User: A tyrosine sits on a helix of the bacterial protein YjcQ, close to a run of aspartates. How does a designed minibinder meet that surface?

Target sequence: MTNKEFILDSLIDDDEAFTQILEYFKLAAEIKISPLELKKMLNEMVEEGYLFINYAWKTERDEYPYSLTEKGRIAWNNIQNKNSNRNN

Starting binder: DSELYRALLGLSKEELRRLIRELERIHRALSREMEAAIRRVEEAERAGRISAEEADRRKRRIRAIYGERKYPYKVKLMLARMALRA

Folding the sequences together gives this model.
Amino acid sequence: MTNKEFILDSLIDDDEAFTQILEYFKLAAEIKISPLELKKMLNEMVEEGYLFINYAWKTERDEYPYSLTEKGRIAWNNIQNKNSNRNN
Amino acid sequence: DSELYRALLGLSKEELRRLIRELERIHRALSREMEAAIRRVEEAERAGRISAEEADRRKRRIRAIYGERKYPYKVKLMLARMALRA
């Protein structure tokens, strides 16, 4: 499980802004990621076409949320199918 | 959260998939309820019953309320998906 996979997980059900994604990293995975590293990864994923910034609304913290693109949803589904097809 | 994750690792893959589907159903229902509330505010704005500024305030509050209601299901979903991939 990678940090990019975790970012996809955090966005598949809801649009989420930076601060909330950072909180999920702290709560759900105990994965140590700096705010700068997370911001860099989110920007990379936007440039790669997995995410976009949804300017239609702001959170209570005055942040625009990220949304998955169709490419991002496909990437998330591929991760689920690959893992669920393995026998242990 | 790490206690919850360890409990989830004790479930079979079939049990995890069932739990994930139930959590997804609940979360999606809350999201649809939120969107319906948002649409009602937008309709009131178009009808001139409230200002654009008031509509924005109400929509932000609705999203915050439903974000709080969805939060425990979102955390469980993320942990259950992680456990399924473990």

Reply: The binder mainly uses its third helix, laying nonpolar side chains against the target's Tyr24 and Phe6 and basic ones near its Asp9, Asp13 and Asp14. All structures and outcomes here come from computer prediction, not experiment. Each round makes replacements in the binder and is compared with the running best.

User: What happens in the first round, with Arg60→Lys, Tyr71→Ile and Arg81→His?

Reply: It scores below the start. Lys60 keeps the salt bridge to target Asp62, but Ile71 only grazes target Tyr24, where the tyrosine rested. His81 trades a salt bridge to target Asp13 and contact with Trp76 for a hydrogen bond to Gln80. Either loss could matter.

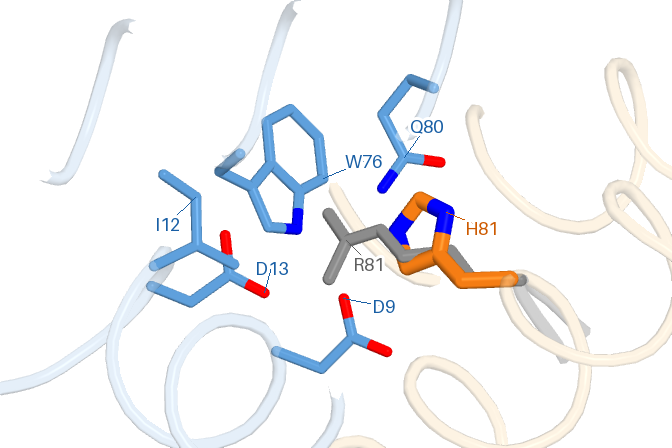
Arg81→His near target Asp13, Trp76 and Gln80, with the old side chain gray, the new one orange and target residues blue. Here and below, any dashes link polar atoms that lie close in one sampled model; a bond that most other predictions lack is treated as absent in the text.

User: And Lys13→Asn with Arg81→Val?

Reply: The pair is computed to be strongly unfavorable, with no reliable placement of the binder. Lys13, on the second helix, hardly reaches the target, so suspicion falls on Val81, which lacks the length and charge to pair with target Asp13.

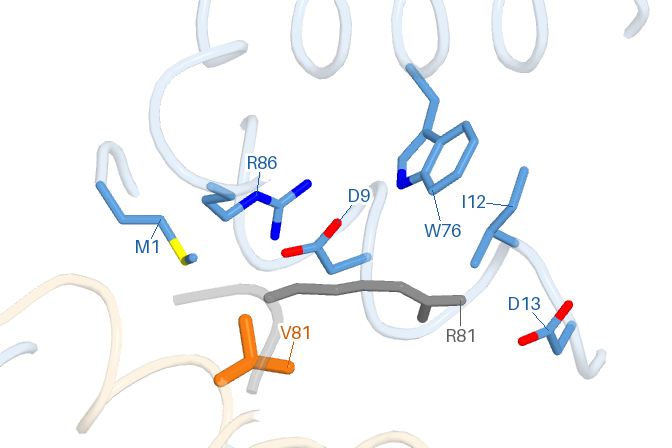
Arg81→Val near target Asp9, Asp13 and Trp76.

User: What about Asp1→Glu and Lys74→Ala?

Reply: That scores far below the start. The binder's Asp1 has only a faint contact to lose. Lys74, however, forms salt bridges with target Asp14 and Glu16, hydrogen-bonds to the Ser10 backbone and lies against Asp13 and Tyr24. Alanine keeps only the Tyr24 contact, making it the likelier cause. The binder's Arg60 also loses its salt bridge.

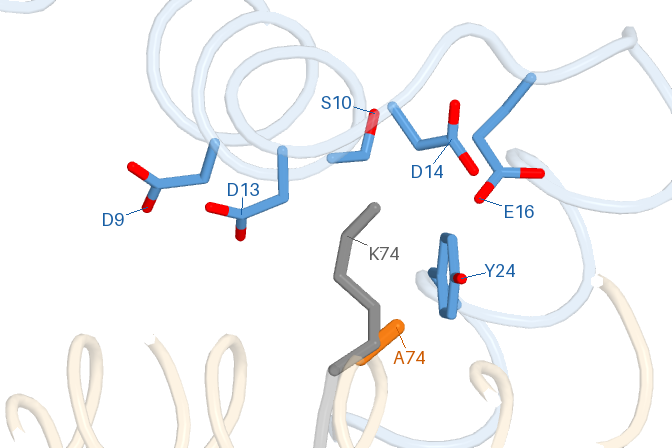
Lys74→Ala near target Ser10, Asp13, Asp14, Glu16 and Tyr24.

User: How do Arg60→Glu and Lys70→Tyr fare?

Reply: They are computed to be unfavorable. The salt bridges to target Asp62 and Asp14 disappear, and neither new side chain finds a lasting partner. The binder shifts, its Ser2 meeting target Leu27 while its His27 and Arg63 let go. Removing positive charge from opposite an acidic surface plausibly explains the drop.

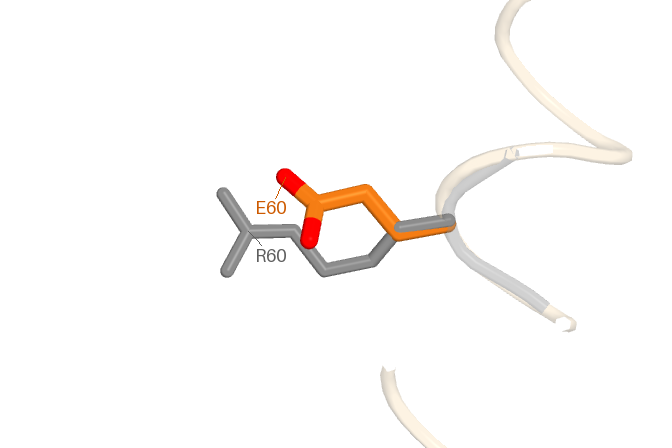
Arg60→Glu, with the old binder laid onto the new pose and no target residue near enough to draw.

User: Next come Ser31→Ala, Tyr71→Arg and Arg81→Gln.

Reply: This variant scores far below the start, and its position on the target is uncertain. Ser31 merely brushes target Asp14. More probably, the trouble is a charge introduced beside target Tyr24, a charge removed beside Asp13, or both.

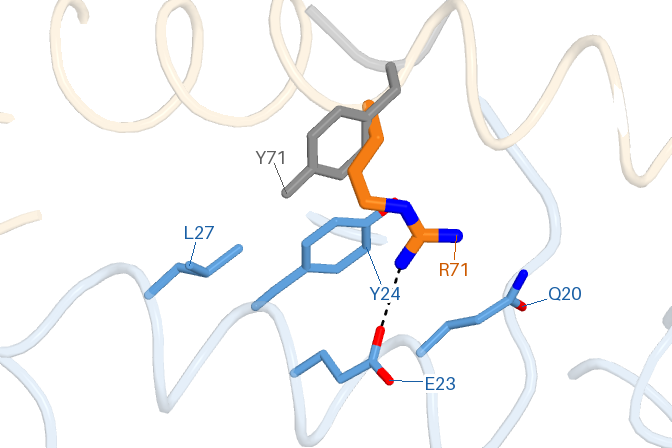
Tyr71→Arg near target Gln20, Glu23, Tyr24 and Leu27.

User: What of Arg60→Asn, Tyr71→Trp and Arg85→His?

Reply: They are computed to be highly unfavorable, leaving no dependable model of the complex. The arginines that pair with target Asp62 and Asp9 both go, and tryptophan may crowd target Tyr24. These effects cannot be separated.

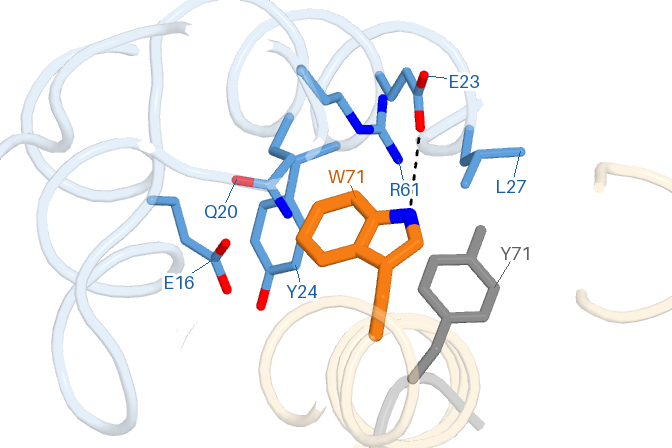
Tyr71→Trp near target Gln20, Glu23, Tyr24 and Leu27.

User: And Lys13→Arg with Met78→Leu?

Reply: This scores above the start and becomes the running best, carrying both replacements forward. Arg13 reaches the target's tail, hydrogen-bonding to the Asn83 backbone and touching Asn87. Leu78 keeps methionine's contacts with target Phe6 and Tyr24 and meets Asp9 instead of Ser10; its less flexible side chain may suit that aromatic patch. Either could supply the gain, which comes despite the binder's His27 losing a hydrogen bond and its Glu24 approaching the like-charged target Asp13.

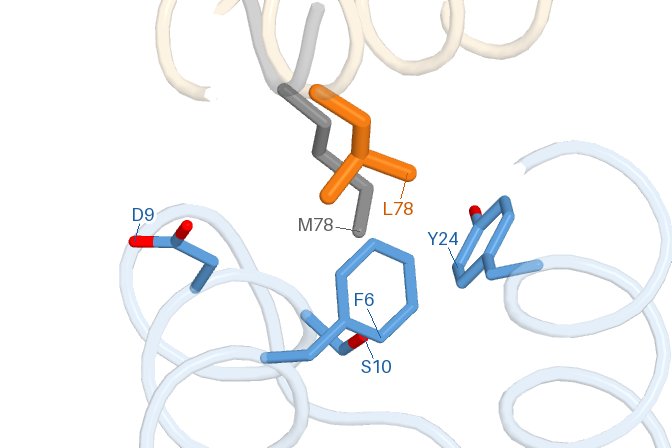
Met78→Leu near target Phe6, Asp9, Ser10 and Tyr24.

User: What do Leu78→Ala and Arg85→Phe do?

Reply: They score far below the running best, with no trustworthy binding position. Alanine is probably too small to cover target Phe6 and Tyr24, while phenylalanine cannot reproduce arginine's salt bridge to target Asp9 or its hydrogen bond to Gln80.

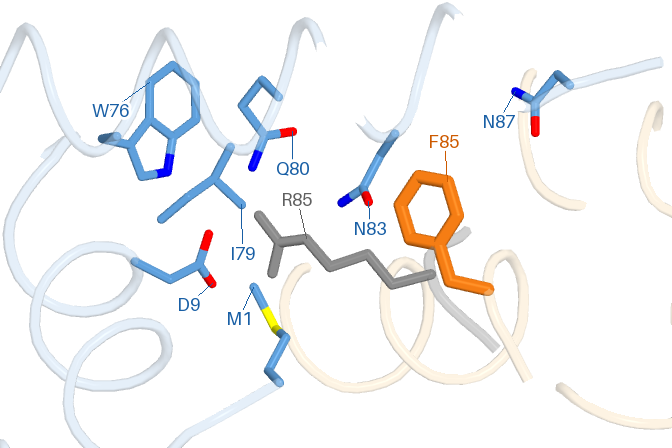
Arg85→Phe near target Met1, Asp9, Gln80 and Asn83.

User: How about Arg60→Tyr, Tyr71→Met and Val75→Thr?

Reply: The combination is computed to be unfavorable. Tyr60 leans on target Lys58 but gives up the Asp62 salt bridge. Met71 loses target Tyr24, and the more polar Thr75 only skims target Leu27, where valine sat firmly. Small gains elsewhere apparently fail to compensate.

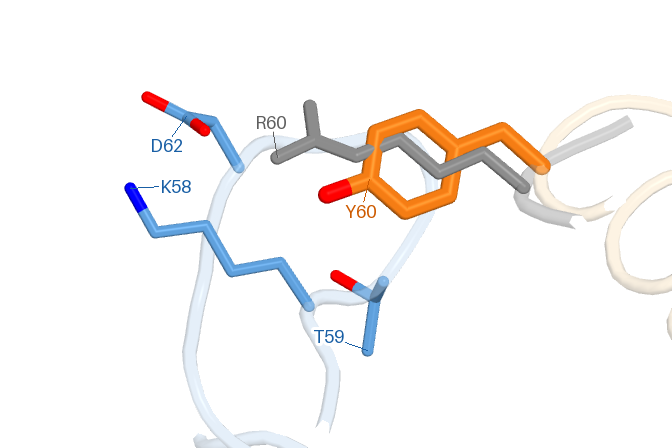
Arg60→Tyr near target Lys58, Thr59 and Asp62.

User: Then Tyr5→Phe, Lys74→Arg and Leu77→Phe?

Reply: These score far below the running best, and the binder has no well-defined placement. In the running best, Lys74 hydrogen-bonds to the backbone of target Asp9 and Ser10 and pairs with Asp13. Arginine keeps the charge, but its broad tip may not fit there. The phenylalanines, at positions near target Glu30 and Asp13, could also contribute.

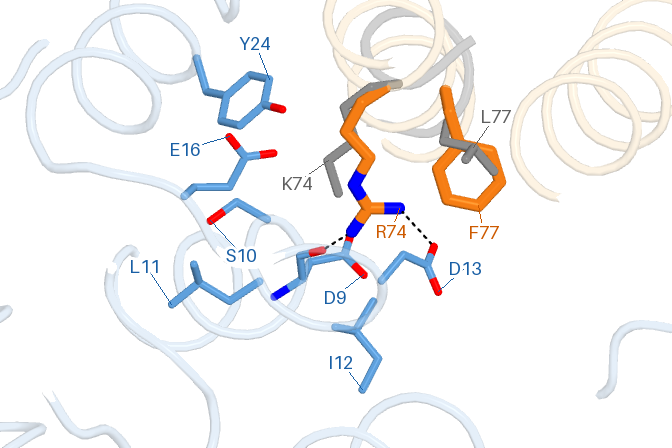
Lys74→Arg and Leu77→Phe near target Asp9, Ser10, Asp13 and Tyr24.

User: What follows from Tyr5→Ala, Arg60→Asn and Leu78→Ala?

Reply: The result is computed to be strongly unfavorable, without a credible docked arrangement. The replacements remove side chains that touch target Glu30, pair with Asp62 and cover Phe6 and Tyr24. Both Asn60 and Ala78 appear in earlier large drops, so neither can take the blame alone.

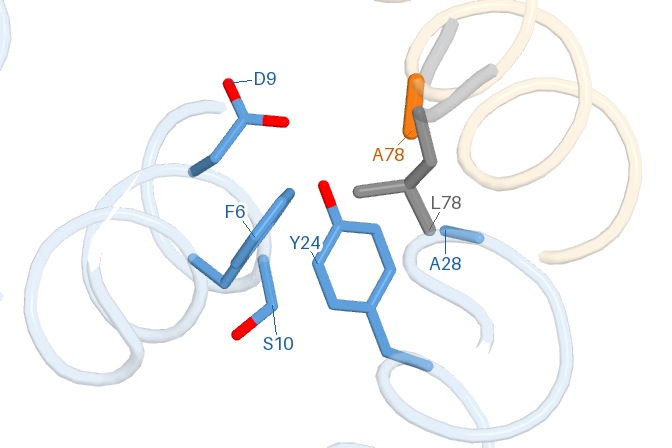
Leu78→Ala near target Phe6, Asp9, Tyr24 and Ala28.

User: And Tyr5→Lys with Arg85→Met?

Reply: That scores about level with the running best, which stays. Lys5, on the first helix, turns a simple contact with target Glu30 into a salt bridge. Met85 still touches target Met1 and Asn83 but loses the bonds to Asp9 and Gln80. The binder's Arg81 picks up Asp9, so gains and losses may cancel.

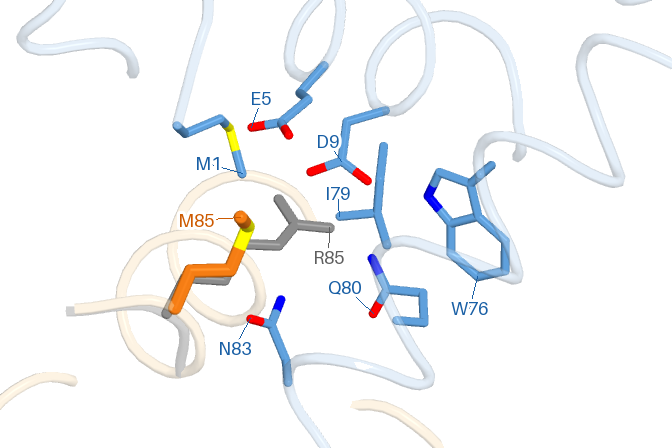
Arg85→Met near target Met1, Asp9, Gln80 and Asn83.

User: What about Lys70→Glu, Lys74→Arg and Leu78→His?

Reply: They score far below the running best, and the model cannot place the binder reliably. Glu70 would face target Asp14 with a like charge, Arg74 alters the group that meets the target backbone, and His78 brings polarity to the Phe6 and Tyr24 patch. Any of these could be responsible.

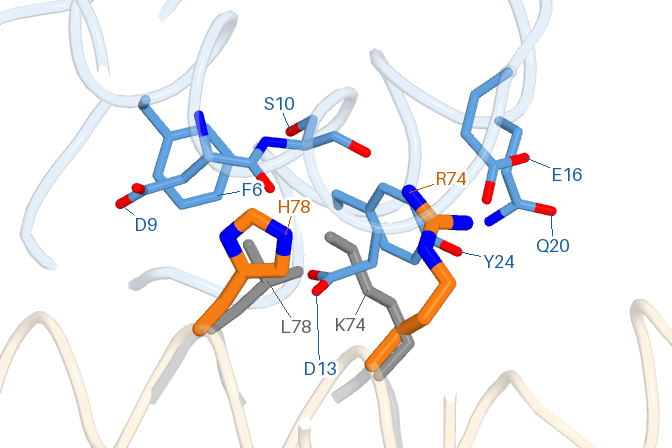
Lys74→Arg and Leu78→His, laid onto the earlier design's pose, near target Phe6, Ser10, Asp13 and Tyr24.

User: How do Arg13→Ser, Arg63→Ile and Leu77→Tyr fare?

Reply: The set is computed to be highly unfavorable, with the binding position left unresolved. Ser13 is probably too short for the target's tail, Ile63 may miss target Trp57, which arginine lies against, and Tyr77 adds bulk near target Asp13. These modest contacts do not readily explain so large a drop.

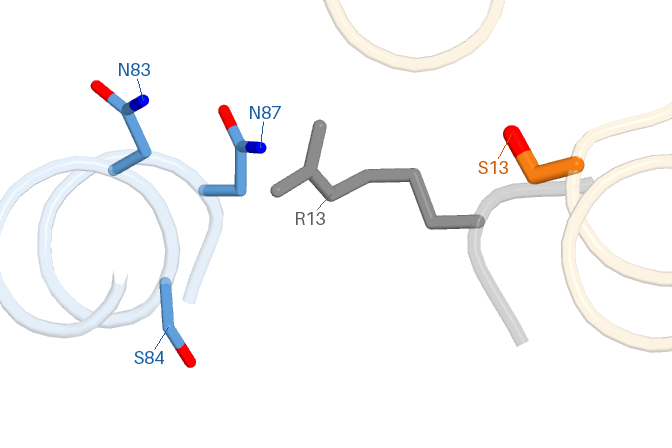
Arg13→Ser near target Asn83, Ser84 and Asn87.

User: Next are Arg13→Gln, Arg60→Lys and Met82→Leu.

Reply: They are computed to be roughly neutral and are not carried forward. Lys60 preserves the salt bridge to target Asp62, and Leu82 keeps methionine's contacts with target Met1, Phe6 and Ala28. Gln13 lets go of the target's tail, while the binder's Tyr5 gains a hydrogen bond to target Glu30. The tail contact therefore looks dispensable.

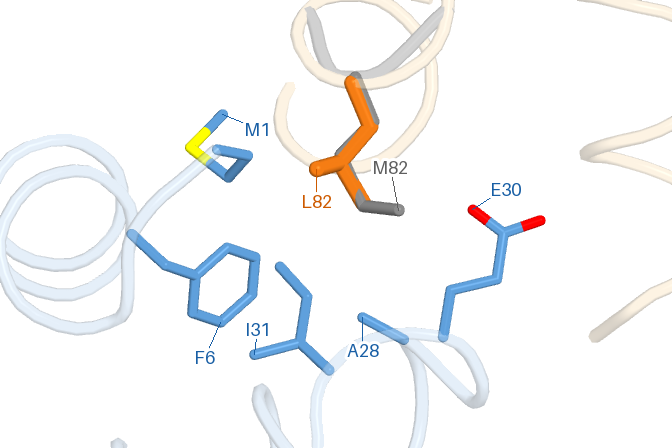
Met82→Leu near target Met1, Phe6 and Ala28.

User: And Lys74→Ser with Val75→Gln?

Reply: The pair scores far below the running best. Ser74 hydrogen-bonds to target Asp14 but loses lysine's backbone bonds, Asp13 salt bridge and Tyr24 contact. Gln75 touches target Tyr24 and Leu27, and the binder shifts, bringing its Tyr71 to target Glu16 and Gln20. The new contacts seem a poor exchange for the lysine's.

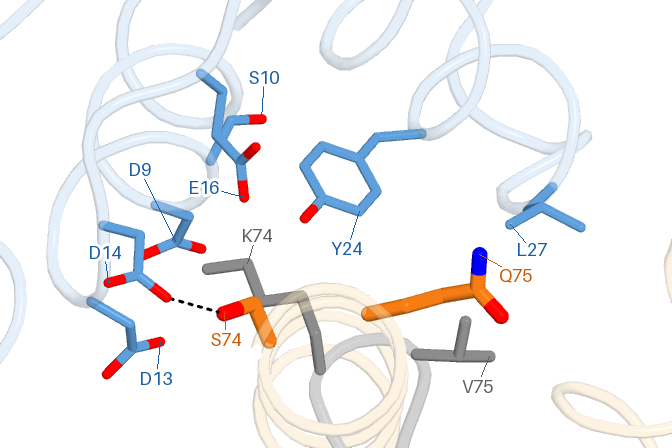
Lys74→Ser and Val75→Gln near target Asp13, Asp14, Tyr24 and Leu27.

User: What happens with Ala64→Gly, Glu68→Arg and Tyr71→Leu?

Reply: They are computed to be favorable, and all three enter the new running best. Gly64 has less contact with target Glu60 than alanine, but Arg68 forms a salt bridge with it, where glutamate had no lasting partner. Leu71 rests on both target Tyr24 and Leu27, and the binder's Arg60 gains contact with target Lys58 and Thr59. Better charge pairing and a closer nonpolar fit are both plausible, though neither is isolated.

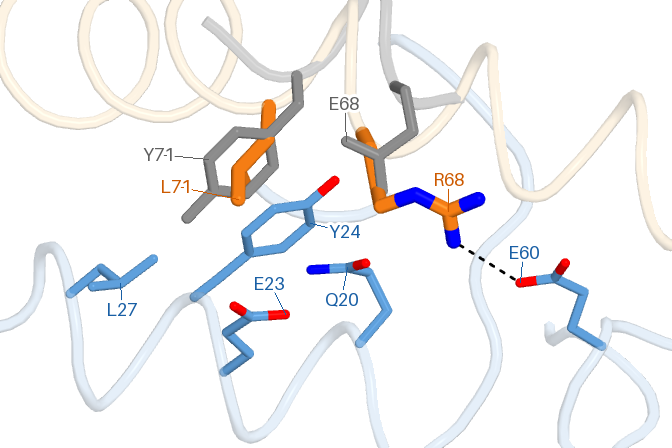
Tyr71→Leu and Glu68→Arg near target Tyr24, Leu27 and Glu60.

User: How about Ser31→Asp, Leu71→Arg and Leu78→Asp?

Reply: This scores far below the running best and yields no convincing complex. Both leucines lie against target Tyr24, and charged substitutes would probably be costly to bury there. Asp78 and Asp31 would also sit near the like charges of target Asp9 and Asp14, respectively.

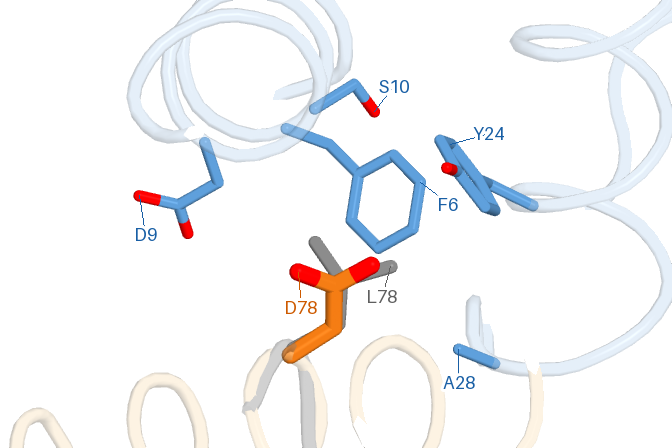
Leu78→Asp, laid onto the earlier design's pose, near target Phe6, Asp9, Tyr24 and Ala28.

User: And Lys74→Leu, Leu78→Pro and Arg81→Trp?

Reply: These are computed to be strongly unfavorable, with no secure placement. Leu74 and Trp81 cannot form the salt bridges that lysine and arginine make with target Asp13. Proline lacks a backbone hydrogen-bond donor and may distort the helix where it crosses target Phe6 and Tyr24.

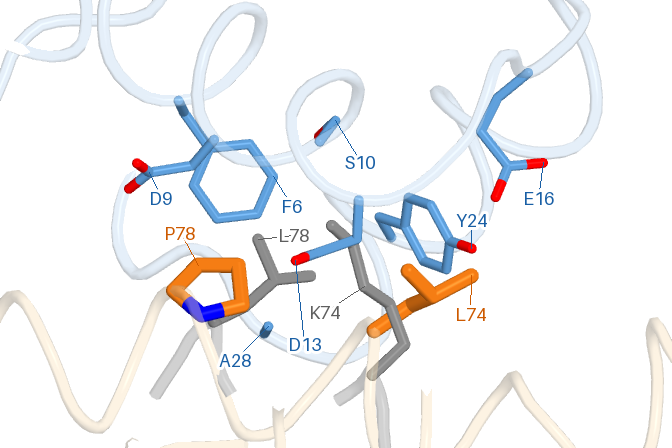
Lys74→Leu and Leu78→Pro, laid onto the earlier design's pose, near target Phe6, Ser10, Asp13 and Tyr24.

User: Which design is best overall?

Reply: The one carrying Lys13→Arg, Ala64→Gly, Glu68→Arg, Tyr71→Leu and Met78→Leu. It scores far above the start and its interface is confidently predicted, though whether it really binds is unknown.

Final binder: DSELYRALLGLSREELRRLIRELERIHRALSREMEAAIRRVEEAERAGRISAEEADRRKRRIRGIYGRRKLPYKVKLLLARMALRA

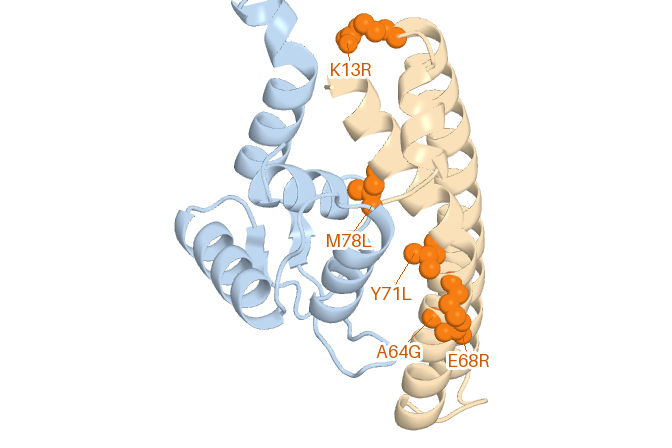
The whole final complex, with the target pale blue, the binder pale orange and side chains that differ from the start as orange spheres.

User: So what does this target want from a binder?

Reply: The predictions favor a helix with a nonpolar stripe bordered by positive charges, although every round combines replacements, so single-position preferences are inferences.

The stripe covers target Phe6, Tyr24, Leu27 and Ala28, using the binder's Leu71, Val75, Leu78 and Leu79, with methionine or leucine at 82. Fit seems to matter as well as oiliness: variants with isoleucine or methionine at 71 lose firm contact with target Tyr24 and score lower.

Among the binder's charges, Lys74 and Arg81 look most important, both pairing with target Asp13, and Lys74 also bonding to the target backbone. Every variant altering either scores lower, even with arginine at 74. The predictions also favor the binder's Lys70 opposite target Asp14, Arg68 opposite Glu60, and arginine or lysine at 60 opposite Asp62. Binder positions 5, 13 and 85 appear more forgiving.

They disfavor charge or extra bulk at binder position 71, small, polar or helix-breaking residues at 78, and acidic side chains in place of the basic ones facing the target's aspartates.